# A nanobody against a helix-and-strand surface of acylphosphatase

Where a helix lies beside a β-strand, a binder has to satisfy several kinds of chemistry at once. On this acylphosphatase from Aerococcaceae, the site offered aliphatic side chains and a tyrosine ring alongside a lysine and polar backbone groups. The problem was to cover the hydrophobic surface without leaving the nearby polar groups stripped of water and short of partners.

Target sequence: MTFQLIVSGRVQGVGYRYYVQSLADKYKIKGTVRNQSNGNVMIIAQTDYETLGQFISHLKIPQHRWMRIDNVNIEEIKLDKNYSDFRTIY

Starting nanobody (VHH): QVQLVESGGGLVQAGGSLRLSCAASRYNFLNSSMAWFRRAPGKEREFVAAIIWIEASTYYADSVKGRFTISRDHAKNTVSLQMNSLRPEDTAVYYCAINRNLDNVGREESYVYWGQGTRVTVSA

In silico complex, binder last:
Amino acid sequence: MTFQLIVSGRVQGVGYRYYVQSLADKYKIKGTVRNQSNGNVMIIAQTDYETLGQFISHLKIPQHRWMRIDNVNIEEIKLDKNYSDFRTIY
Amino acid sequence: QVQLVESGGGLVQAGGSLRLSCAASRYNFLNSSMAWFRRAPGKEREFVAAIIWIEASTYYADSVKGRFTISRDHAKNTVSLQMNSLRPEDTAVYYCAINRNLDNVGREESYVYWGQGTRVTVSA
Repeated sequence: MTFQLIVSGRVQGVGYRYYVQSLADKYKIKGTVRNQSNGNVMIIAQTDYETLGQFISHLKIPQHRWMRIDNVNIEEIKLDKNYSDFRTIY
Repeated sequence: QVQLVESGGGLVQAGGSLRLSCAASRYNFLNSSMAWFRRAPGKEREFVAAIIWIEASTYYADSVKGRFTISRDHAKNTVSLQMNSLRPEDTAVYYCAINRNLDNVGREESYVYWGQGTRVTVSA
């Protein structure tokens, strides 16, 4: 299954994509993370429901005082691509 | 149109158990929290339990901790409340509700869809 996550808040320039990469590596999730021009972070996660739930429970916890997560929006999507790893896109 | 249907209410003796269910039609729970609230005769509606659908993270009012268990079923698109060790003070109409957010799960004002309620009566 493929999920698109949109994370809003103070999530750019605060180490959030690095944290997302670390979590994805830990849970062996494949996909990508990138900043969006509107200040959000977009994550593509190819995983199952159980792993996604664990991933989100950690993603929404700020790691320091400059980071704030206001919302995580979840959408199941169809992609023609299967990722072989998880990559941060700059 | 979202419709919530509660079931499983009834009459039970103190110390007994009941299982409530809440089914939602035409609703995708991925971005939602679900809760049970209750209204006892002559009292205001109060929070009982909540679950964040995707995480399965659960939250309980102090008065029901250890006795009630909230759960959800992806395949049936349902939320359930297992109520054990029931007491007469658990007598109430129980309401299922949906919050379209993953936070503020204990705040009644955050819930936007409500069922009609199911009556639970616990006799001494």

All structures and outcomes here were computed rather than measured, so every effect on binding is a prediction. Residues are numbered sequentially along each chain, without an antibody numbering scheme.

In the starting model, the binder met the target through Leu30 and Asn31 in CDR1, Ile54 and Glu55 in CDR2, His74 in the framework and Leu102 in CDR3. Each trial was built on, and compared with, the best design up to that point, called the baseline.

## Trial 1: Position 30

With glycine in place of the binder's Leu30, predicted affinity for the target fell sharply. This CDR1 leucine had rested against target Tyr49 and Ile74, and without it the complex could not be modeled with confidence. Glycine offers no side chain to cover those residues and also loosens the backbone, either of which could account for the loss.

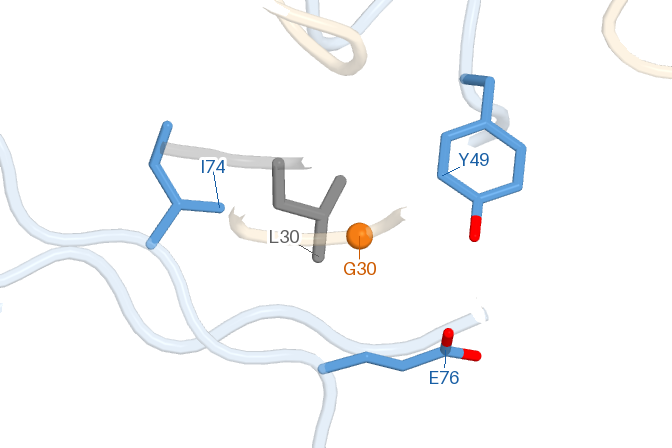
Glycine in place of binder Leu30, with the old side chain in gray, the new residue in orange, and target Tyr49, Ile74 and Glu76 in blue. Here and below, any dashes link polar atoms that lie close in one sampled model; the text goes by what most predictions agree on, which may be fewer bonds.

## Trial 2: Position 108

Leucine in place of Glu108, in CDR3, yielded a binder predicted to grip the target about as firmly as the baseline. Neither side chain made lasting contact with the target, which probably explains why trading a charge for a hydrocarbon mattered so little. Glu108 was retained.

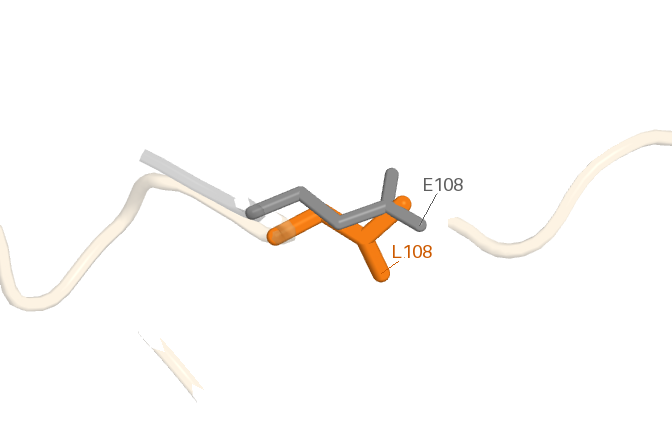
Leucine in place of binder Glu108, with no target residue near enough to draw.

## Trial 3: Position 56

With glycine in place of Ala56, the binder was expected to bind about as tightly as before. Although it directly follows two contact residues in CDR2, this position did not engage the target consistently in either form. The methyl group seemed dispensable, but the mutation offered no gain and was not kept.

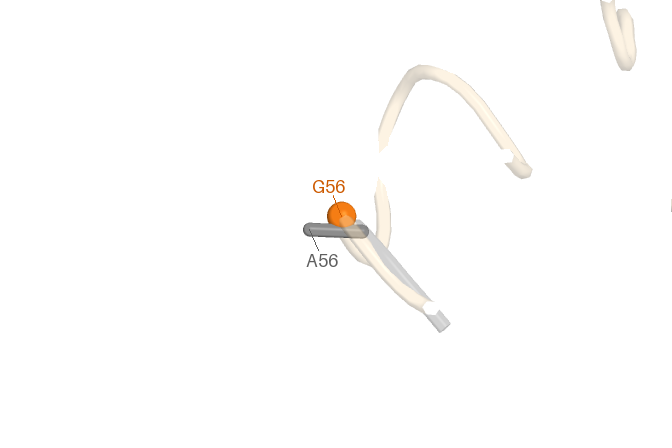
Glycine in place of binder Ala56, with no target residue close enough to show.

## Trial 4: Positions 31 and 55

Methionine in place of Asn31 and leucine in place of Glu55 in the binder greatly weakened predicted binding. Asn31 had touched target Asn73 and Ile74 and hydrogen-bonded to the Ile74 backbone, while Glu55 had lain against target Ser57 and formed a salt bridge with Lys60. The variant had no reliable placement. Neither hydrophobic side chain could reproduce those polar interactions, though the cost of each could not be separated here.

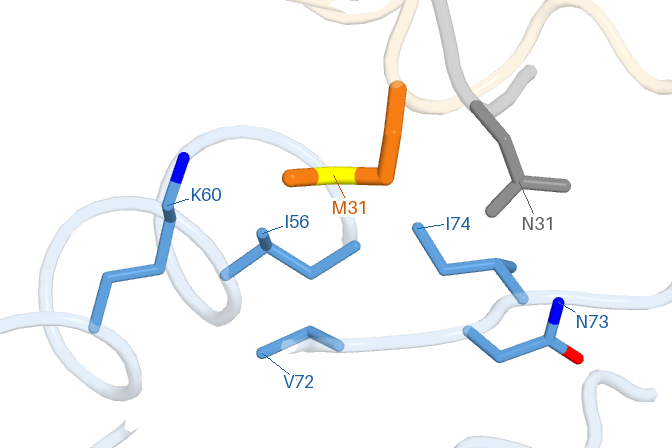
Methionine in place of binder Asn31, near target Val72, Asn73 and Ile74.

## Trial 5: Position 55

Computationally, the binder carrying arginine in place of Glu55 bound far less favorably than the baseline. The glutamate's carboxylate had paired with target Lys60, and with arginine no convincing complex emerged. Reversing the charge probably both removed an attraction and set two positive groups side by side, although arginine's extra bulk may also have contributed.

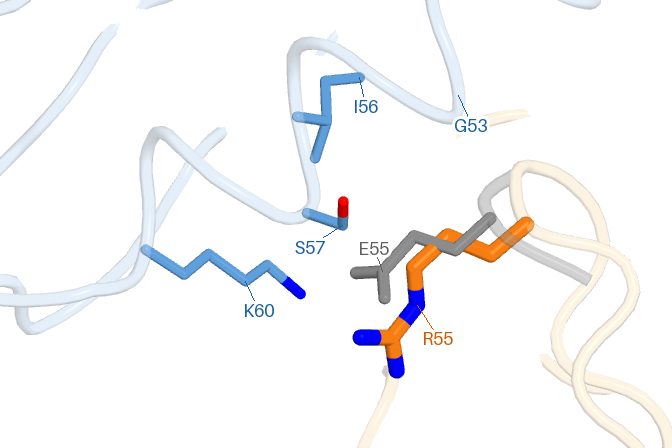
Arginine in place of binder Glu55, with target Gly53, Ile56, Ser57 and Lys60.

## Trial 6: Positions 103 and 104

The variant with asparagine in place of Asp103 and glycine in place of Asn104 might well, by prediction, bind as tightly as the baseline. Binder residue 103 only grazed target Asp70 before and after, and residue 104 had no regular partner. Removing a negative charge near Asp70 could in principle relieve repulsion, but the contact was apparently too marginal to matter. Neither CDR3 mutation was carried forward.

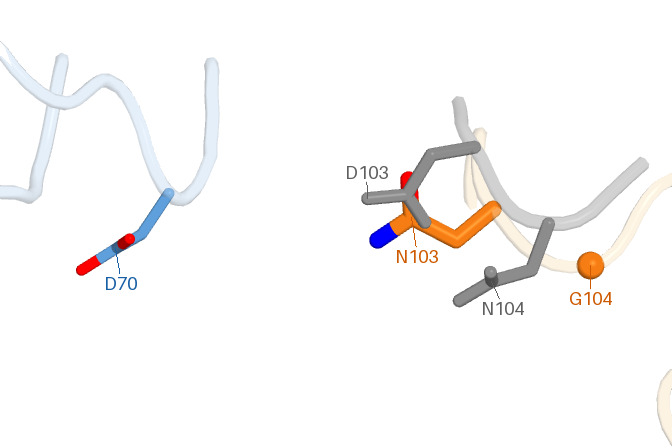
Asparagine in place of binder Asp103 and glycine in place of Asn104, with target Asp70.

## Trial 7: Positions 30 and 52

With glutamine in place of the binder's Leu30 and threonine in place of its Ile52, computed affinity dropped steeply. Leu30 had covered target Tyr49 and Ile74, whereas Ile52 in CDR2 had merely brushed target Lys60. The new contacts could not be assigned reliably. A polar amide on that hydrophobic surface seemed the likelier cause, but neither mutation was tested alone.

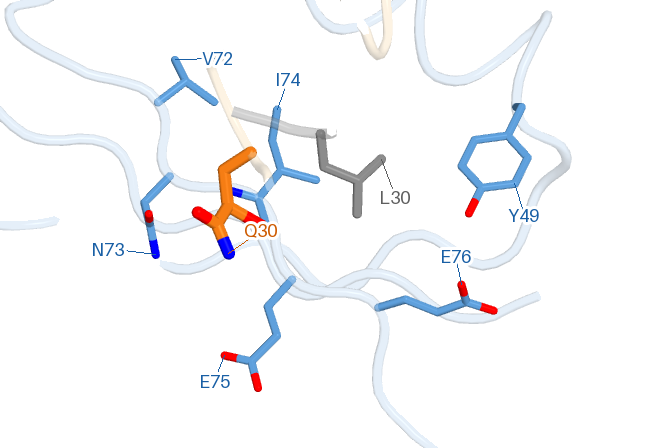
Glutamine in place of binder Leu30, with target Tyr49 and the stretch from Val72 to Glu76.

## Trial 8: Positions 54 and 55

Leucine in place of Ile54 and asparagine in place of Glu55 gave a binder predicted to hold the target much less firmly. Ile54 had nestled among target Tyr49, Leu52, Ile56 and Ile74, and the variant found no well-defined position. Leucine has the same volume but branches farther from the backbone, while neutral asparagine cannot form the salt bridge to target Lys60. Shape, charge or both may have been responsible.

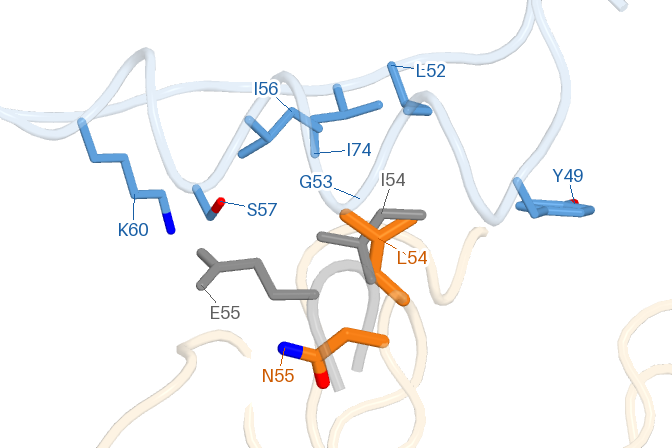
Leucine in place of binder Ile54 and asparagine in place of Glu55, with target residues including Tyr49, Ile56, Lys60 and Ile74.

## Trial 9: Position 31

With threonine in place of Asn31, the binder was expected to bind far less tightly. The asparagine had hydrogen-bonded to the backbone of target Ile74, and the threonine variant could not be placed with any certainty. Threonine can also form hydrogen bonds, but it is shorter and β-branched, so the result suggested that reach and geometry mattered here beyond polarity alone.

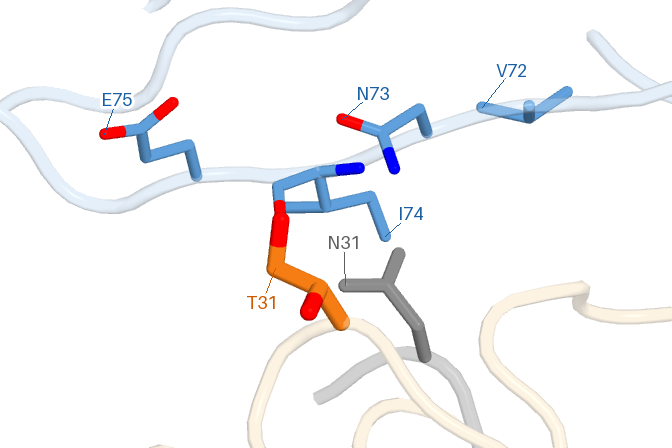
Threonine in place of binder Asn31, beside target Val72, Asn73, Ile74 and Glu75.

## Trial 10: Positions 54 and 103

Phenylalanine in place of Ile54 and arginine in place of Asp103 in the binder severely weakened modeled binding. Ile54 had sat within the target's hydrophobic patch, while Asp103 had only skimmed target Asp70, and no trustworthy arrangement remained afterward. The ring may have been too large for the space between helix and strand, though a contribution from the arginine could not be excluded.

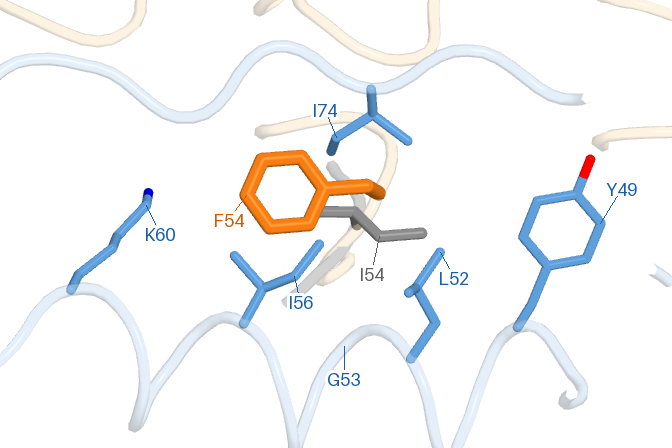
Phenylalanine in place of binder Ile54, with target residues including Tyr49, Leu52, Ile56 and Ile74.

## Trial 11: Position 30

In the calculations, the binder carrying phenylalanine in place of Leu30 compared very unfavorably with the baseline. An aromatic ring might seem a natural partner for target Tyr49 and Ile74, which the leucine had touched, yet the variant gave no dependable complex. Since glycine had also fared badly, the position appeared to need a particular size and shape of hydrophobic side chain.

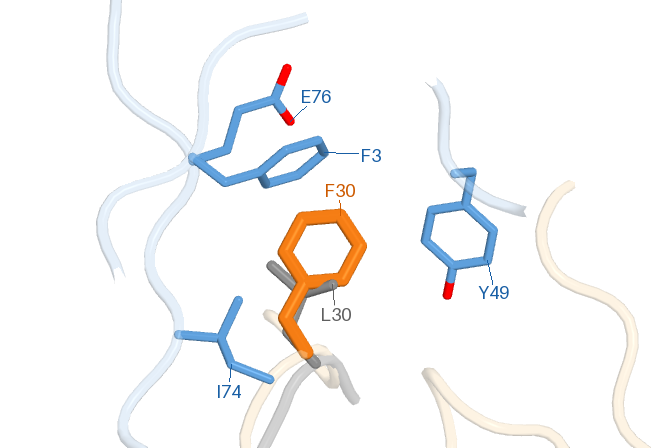
Phenylalanine in place of binder Leu30, with target Phe3, Tyr49, Ile74 and Glu76.

## Trial 12: Positions 54 and 55

The binder with valine in place of Ile54 and asparagine in place of Glu55 was predicted to bind less tightly than the baseline. Its placement was uncertain, so the former contacts with the target's hydrophobic patch and Lys60 could not be followed. The loss was nevertheless smaller than in trial 8, which differed only in having leucine at position 54. Valine shares isoleucine's β-branch, hinting that branching counted for more than matching volume.

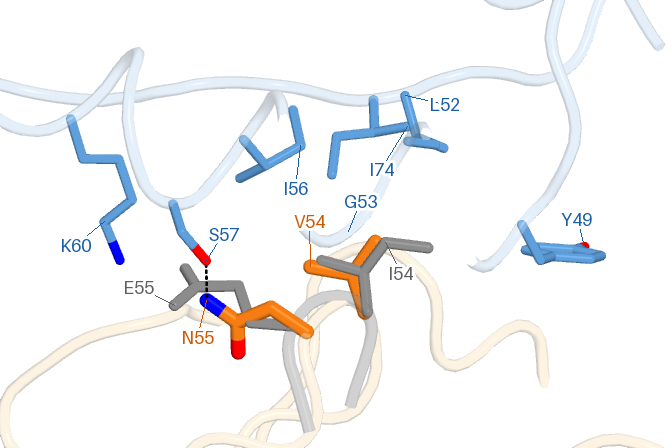
Valine in place of binder Ile54 and asparagine in place of Glu55, with target residues including Leu52, Ile56, Ser57 and Lys60.

## Trial 13: Positions 31 and 54

With leucine in place of the binder's Asn31 and phenylalanine in place of its Ile54, predicted affinity decreased greatly. Both original residues had met target Ile74, and the variant had no clear binding geometry. Leucine resembles asparagine in outline but lacks its hydrogen-bonding amide, and phenylalanine may have crowded the hydrophobic patch. Either could have contributed, and the starting design remained the baseline.

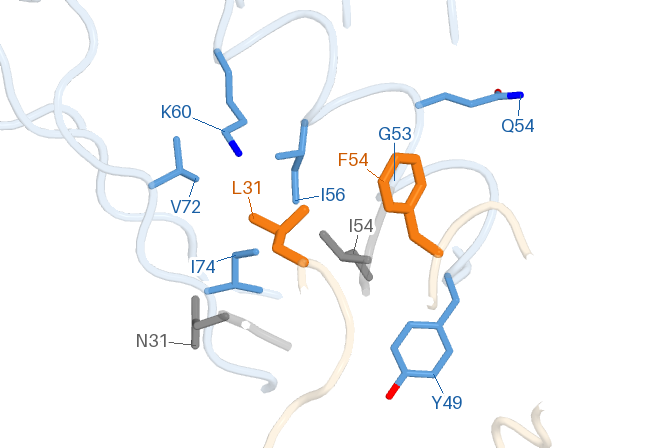
Phenylalanine in place of binder Ile54 and leucine in place of Asn31, with target residues including Tyr49, Ile56, Val72 and Ile74.

## Trial 14: Position 29

Leucine in place of Phe29, in CDR1, yielded a binder predicted to grip the target more firmly. Neither residue made persistent contact with the target, and binder Ile54 actually lost its contact with target Tyr49, so the contacts did not explain the gain. A smaller side chain may have let the loop bearing Leu30 and Asn31 settle differently, but that is conjecture. The Leu29 variant became the baseline.

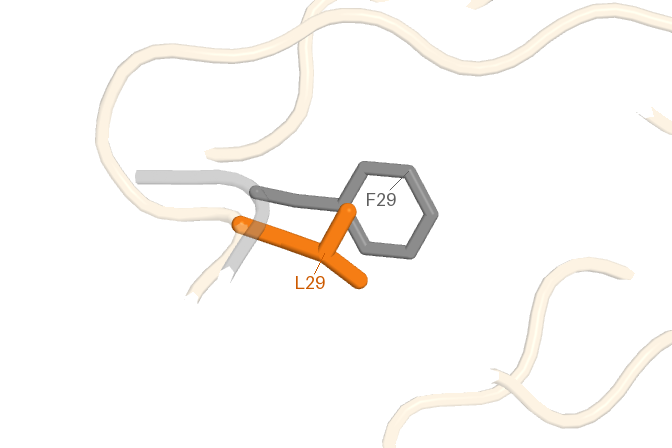
Leucine in place of binder Phe29, with no target residue near enough to appear.

## Trial 15: Position 31

With proline in place of Asn31, the binder was expected to bind much less tightly than the new baseline. Proline still lay against target Asn73 and Ile74, but the hydrogen bond from this position to the Ile74 backbone was gone. Binder Asn28 now bonded to that backbone, and the backbone of binder Leu102 bonded to target Lys60, without making up the difference. Surface contact alone thus seemed insufficient at position 31, although proline's rigid ring may also have strained the loop.

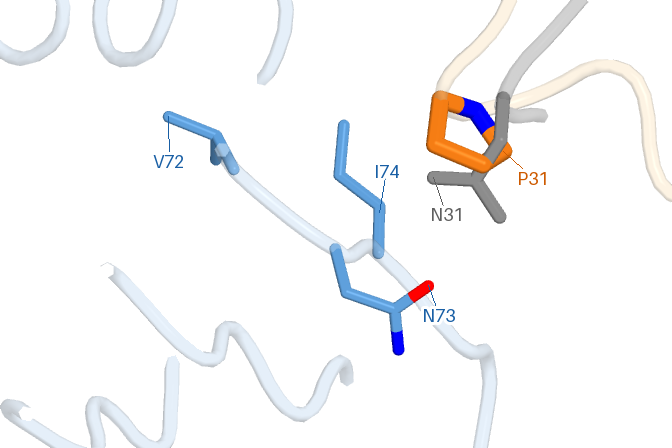
Proline in place of binder Asn31, with target Val72, Asn73 and Ile74.

## Trial 16: Positions 31 and 54

Serine in place of Asn31 and leucine in place of Ile54 in the binder sharply weakened predicted binding. In the baseline, Asn31 had bonded to the target strand and Ile54 had touched target Leu52, Ile56 and Ile74, whereas the variant's contacts were too uncertain to read. Both mutations look conservative, but serine shortens the polar reach and leucine moves the branch point. Their separate effects remained unresolved.

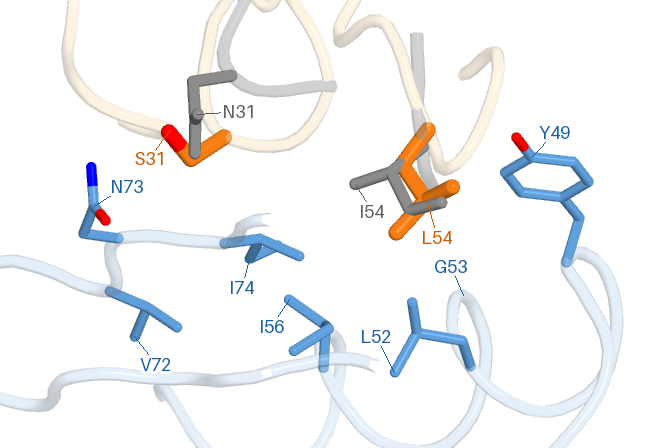
Leucine in place of binder Ile54 and serine in place of Asn31, with target residues including Leu52, Ile56, Asn73 and Ile74.

## Trial 17: Positions 30 and 31

Computationally, the binder carrying lysine in place of Leu30 and glutamine in place of Asn31 bound far less favorably than the baseline. The original pair had spanned target Tyr49, Asn73 and Ile74, and no credible complex replaced that arrangement. Lysine would bring a charge onto hydrophobic surface, and glutamine's extra methylene could carry the amide past its backbone partner. Either was a plausible cause.

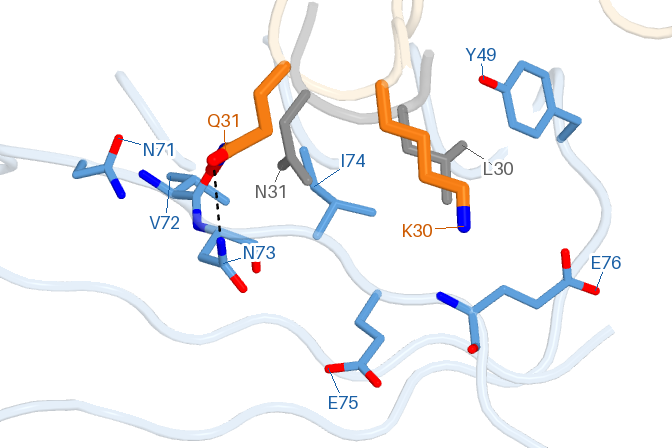
Glutamine in place of binder Asn31 and lysine in place of Leu30, with target Tyr49 and the stretch from Asn71 to Glu76.

## Trial 18: Positions 52 and 102

The binder with leucine in place of Ile52 and serine in place of Leu102 was predicted to bind more tightly than the baseline. Binder residue 52 had no stable target contact in either form, and residue 102 only brushed target Lys60 before and after. Elsewhere, binder Ile54 regained its contact with target Tyr49. The benefit may have come indirectly, through the seating of CDR2, and could not be assigned to either mutation. Both joined Leu29 in the baseline.

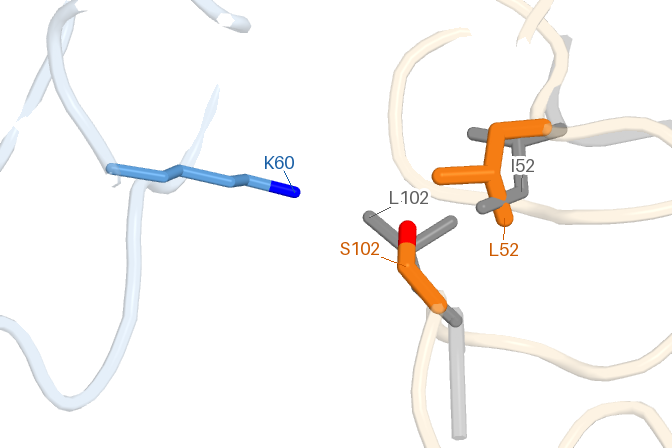
Serine in place of binder Leu102 and leucine in place of Ile52, with target Lys60.

## Trial 19: Positions 102 and 103

With leucine in place of the binder's Ser102 and phenylalanine in place of its Asp103, modeled affinity decreased. These CDR3 positions had scarcely engaged the target in the baseline. Now Leu102 touched target Val72 and bonded through its backbone to Lys60, while Phe103 lay against target Lys60, Ile69, Asp70 and Asn71.

The other loops changed partners too. Binder Asn31 gained contact with target Asn73, binder Glu55 exchanged target Ile56 for Gly53, and binder Ile54 lost target Ile74. The broader CDR3 footprint may have come at the expense of the central fit, and neither mutation was kept.

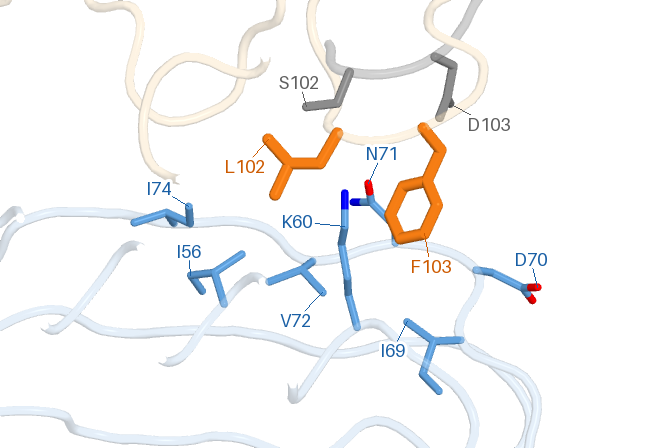
Phenylalanine in place of binder Asp103 and leucine in place of Ser102, with target residues including Lys60, Ile69, Asp70, Asn71 and Val72.

## The resulting design and the target's preferences

The best design was that of trial 18, with leucine in place of Phe29, leucine in place of Ile52 and serine in place of Leu102. Its predicted binding ranked far above that of the start, although its interface was modeled with only moderate confidence.

Final sequence: QVQLVESGGGLVQAGGSLRLSCAASRYNLLNSSMAWFRRAPGKEREFVAAILWIEASTYYADSVKGRFTISRDHAKNTVSLQMNSLRPEDTAVYYCAINRNSDNVGREESYVYWGQGTRVTVSA

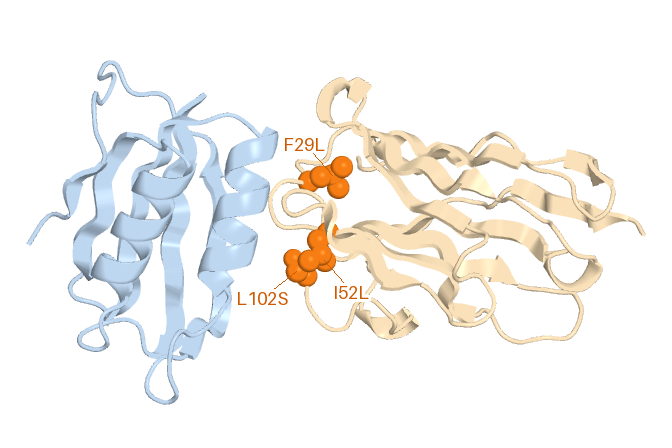
The whole final complex, with the target in pale blue, the binder in pale orange and the side chains that differ from the start as orange spheres.

The predictions favored an interface carried by four binder residues, two of them aliphatic. Leu30 covered target Tyr49 and Ile74, where neither glycine nor phenylalanine could substitute. Ile54 met target Tyr49, Leu52 and Ile74 and seemed to need a β-branched shape, although it was only ever changed alongside another residue. The binder's framework His74 also touched Tyr49 but was never varied.

The other two supplied the polar interactions. Binder Asn31 hydrogen-bonded to the backbone of target Ile74, and every variant that replaced it fared far worse. Binder Glu55 lay against target Ile56 and Ser57 and paired with Lys60, and every variant lacking that acid lost ground.

For this target, the predictions therefore favored medium-sized aliphatic side chains at binder positions 30 and 54, a short amide at 31 and a carboxylate at 55. They argued against aromatic bulk on the hydrophobic patch, a positive charge facing target Lys60, and extra CDR3 contacts that disturb the center. The predicted gains came from nearby positions with little or no target contact, while the four central residues stayed in place.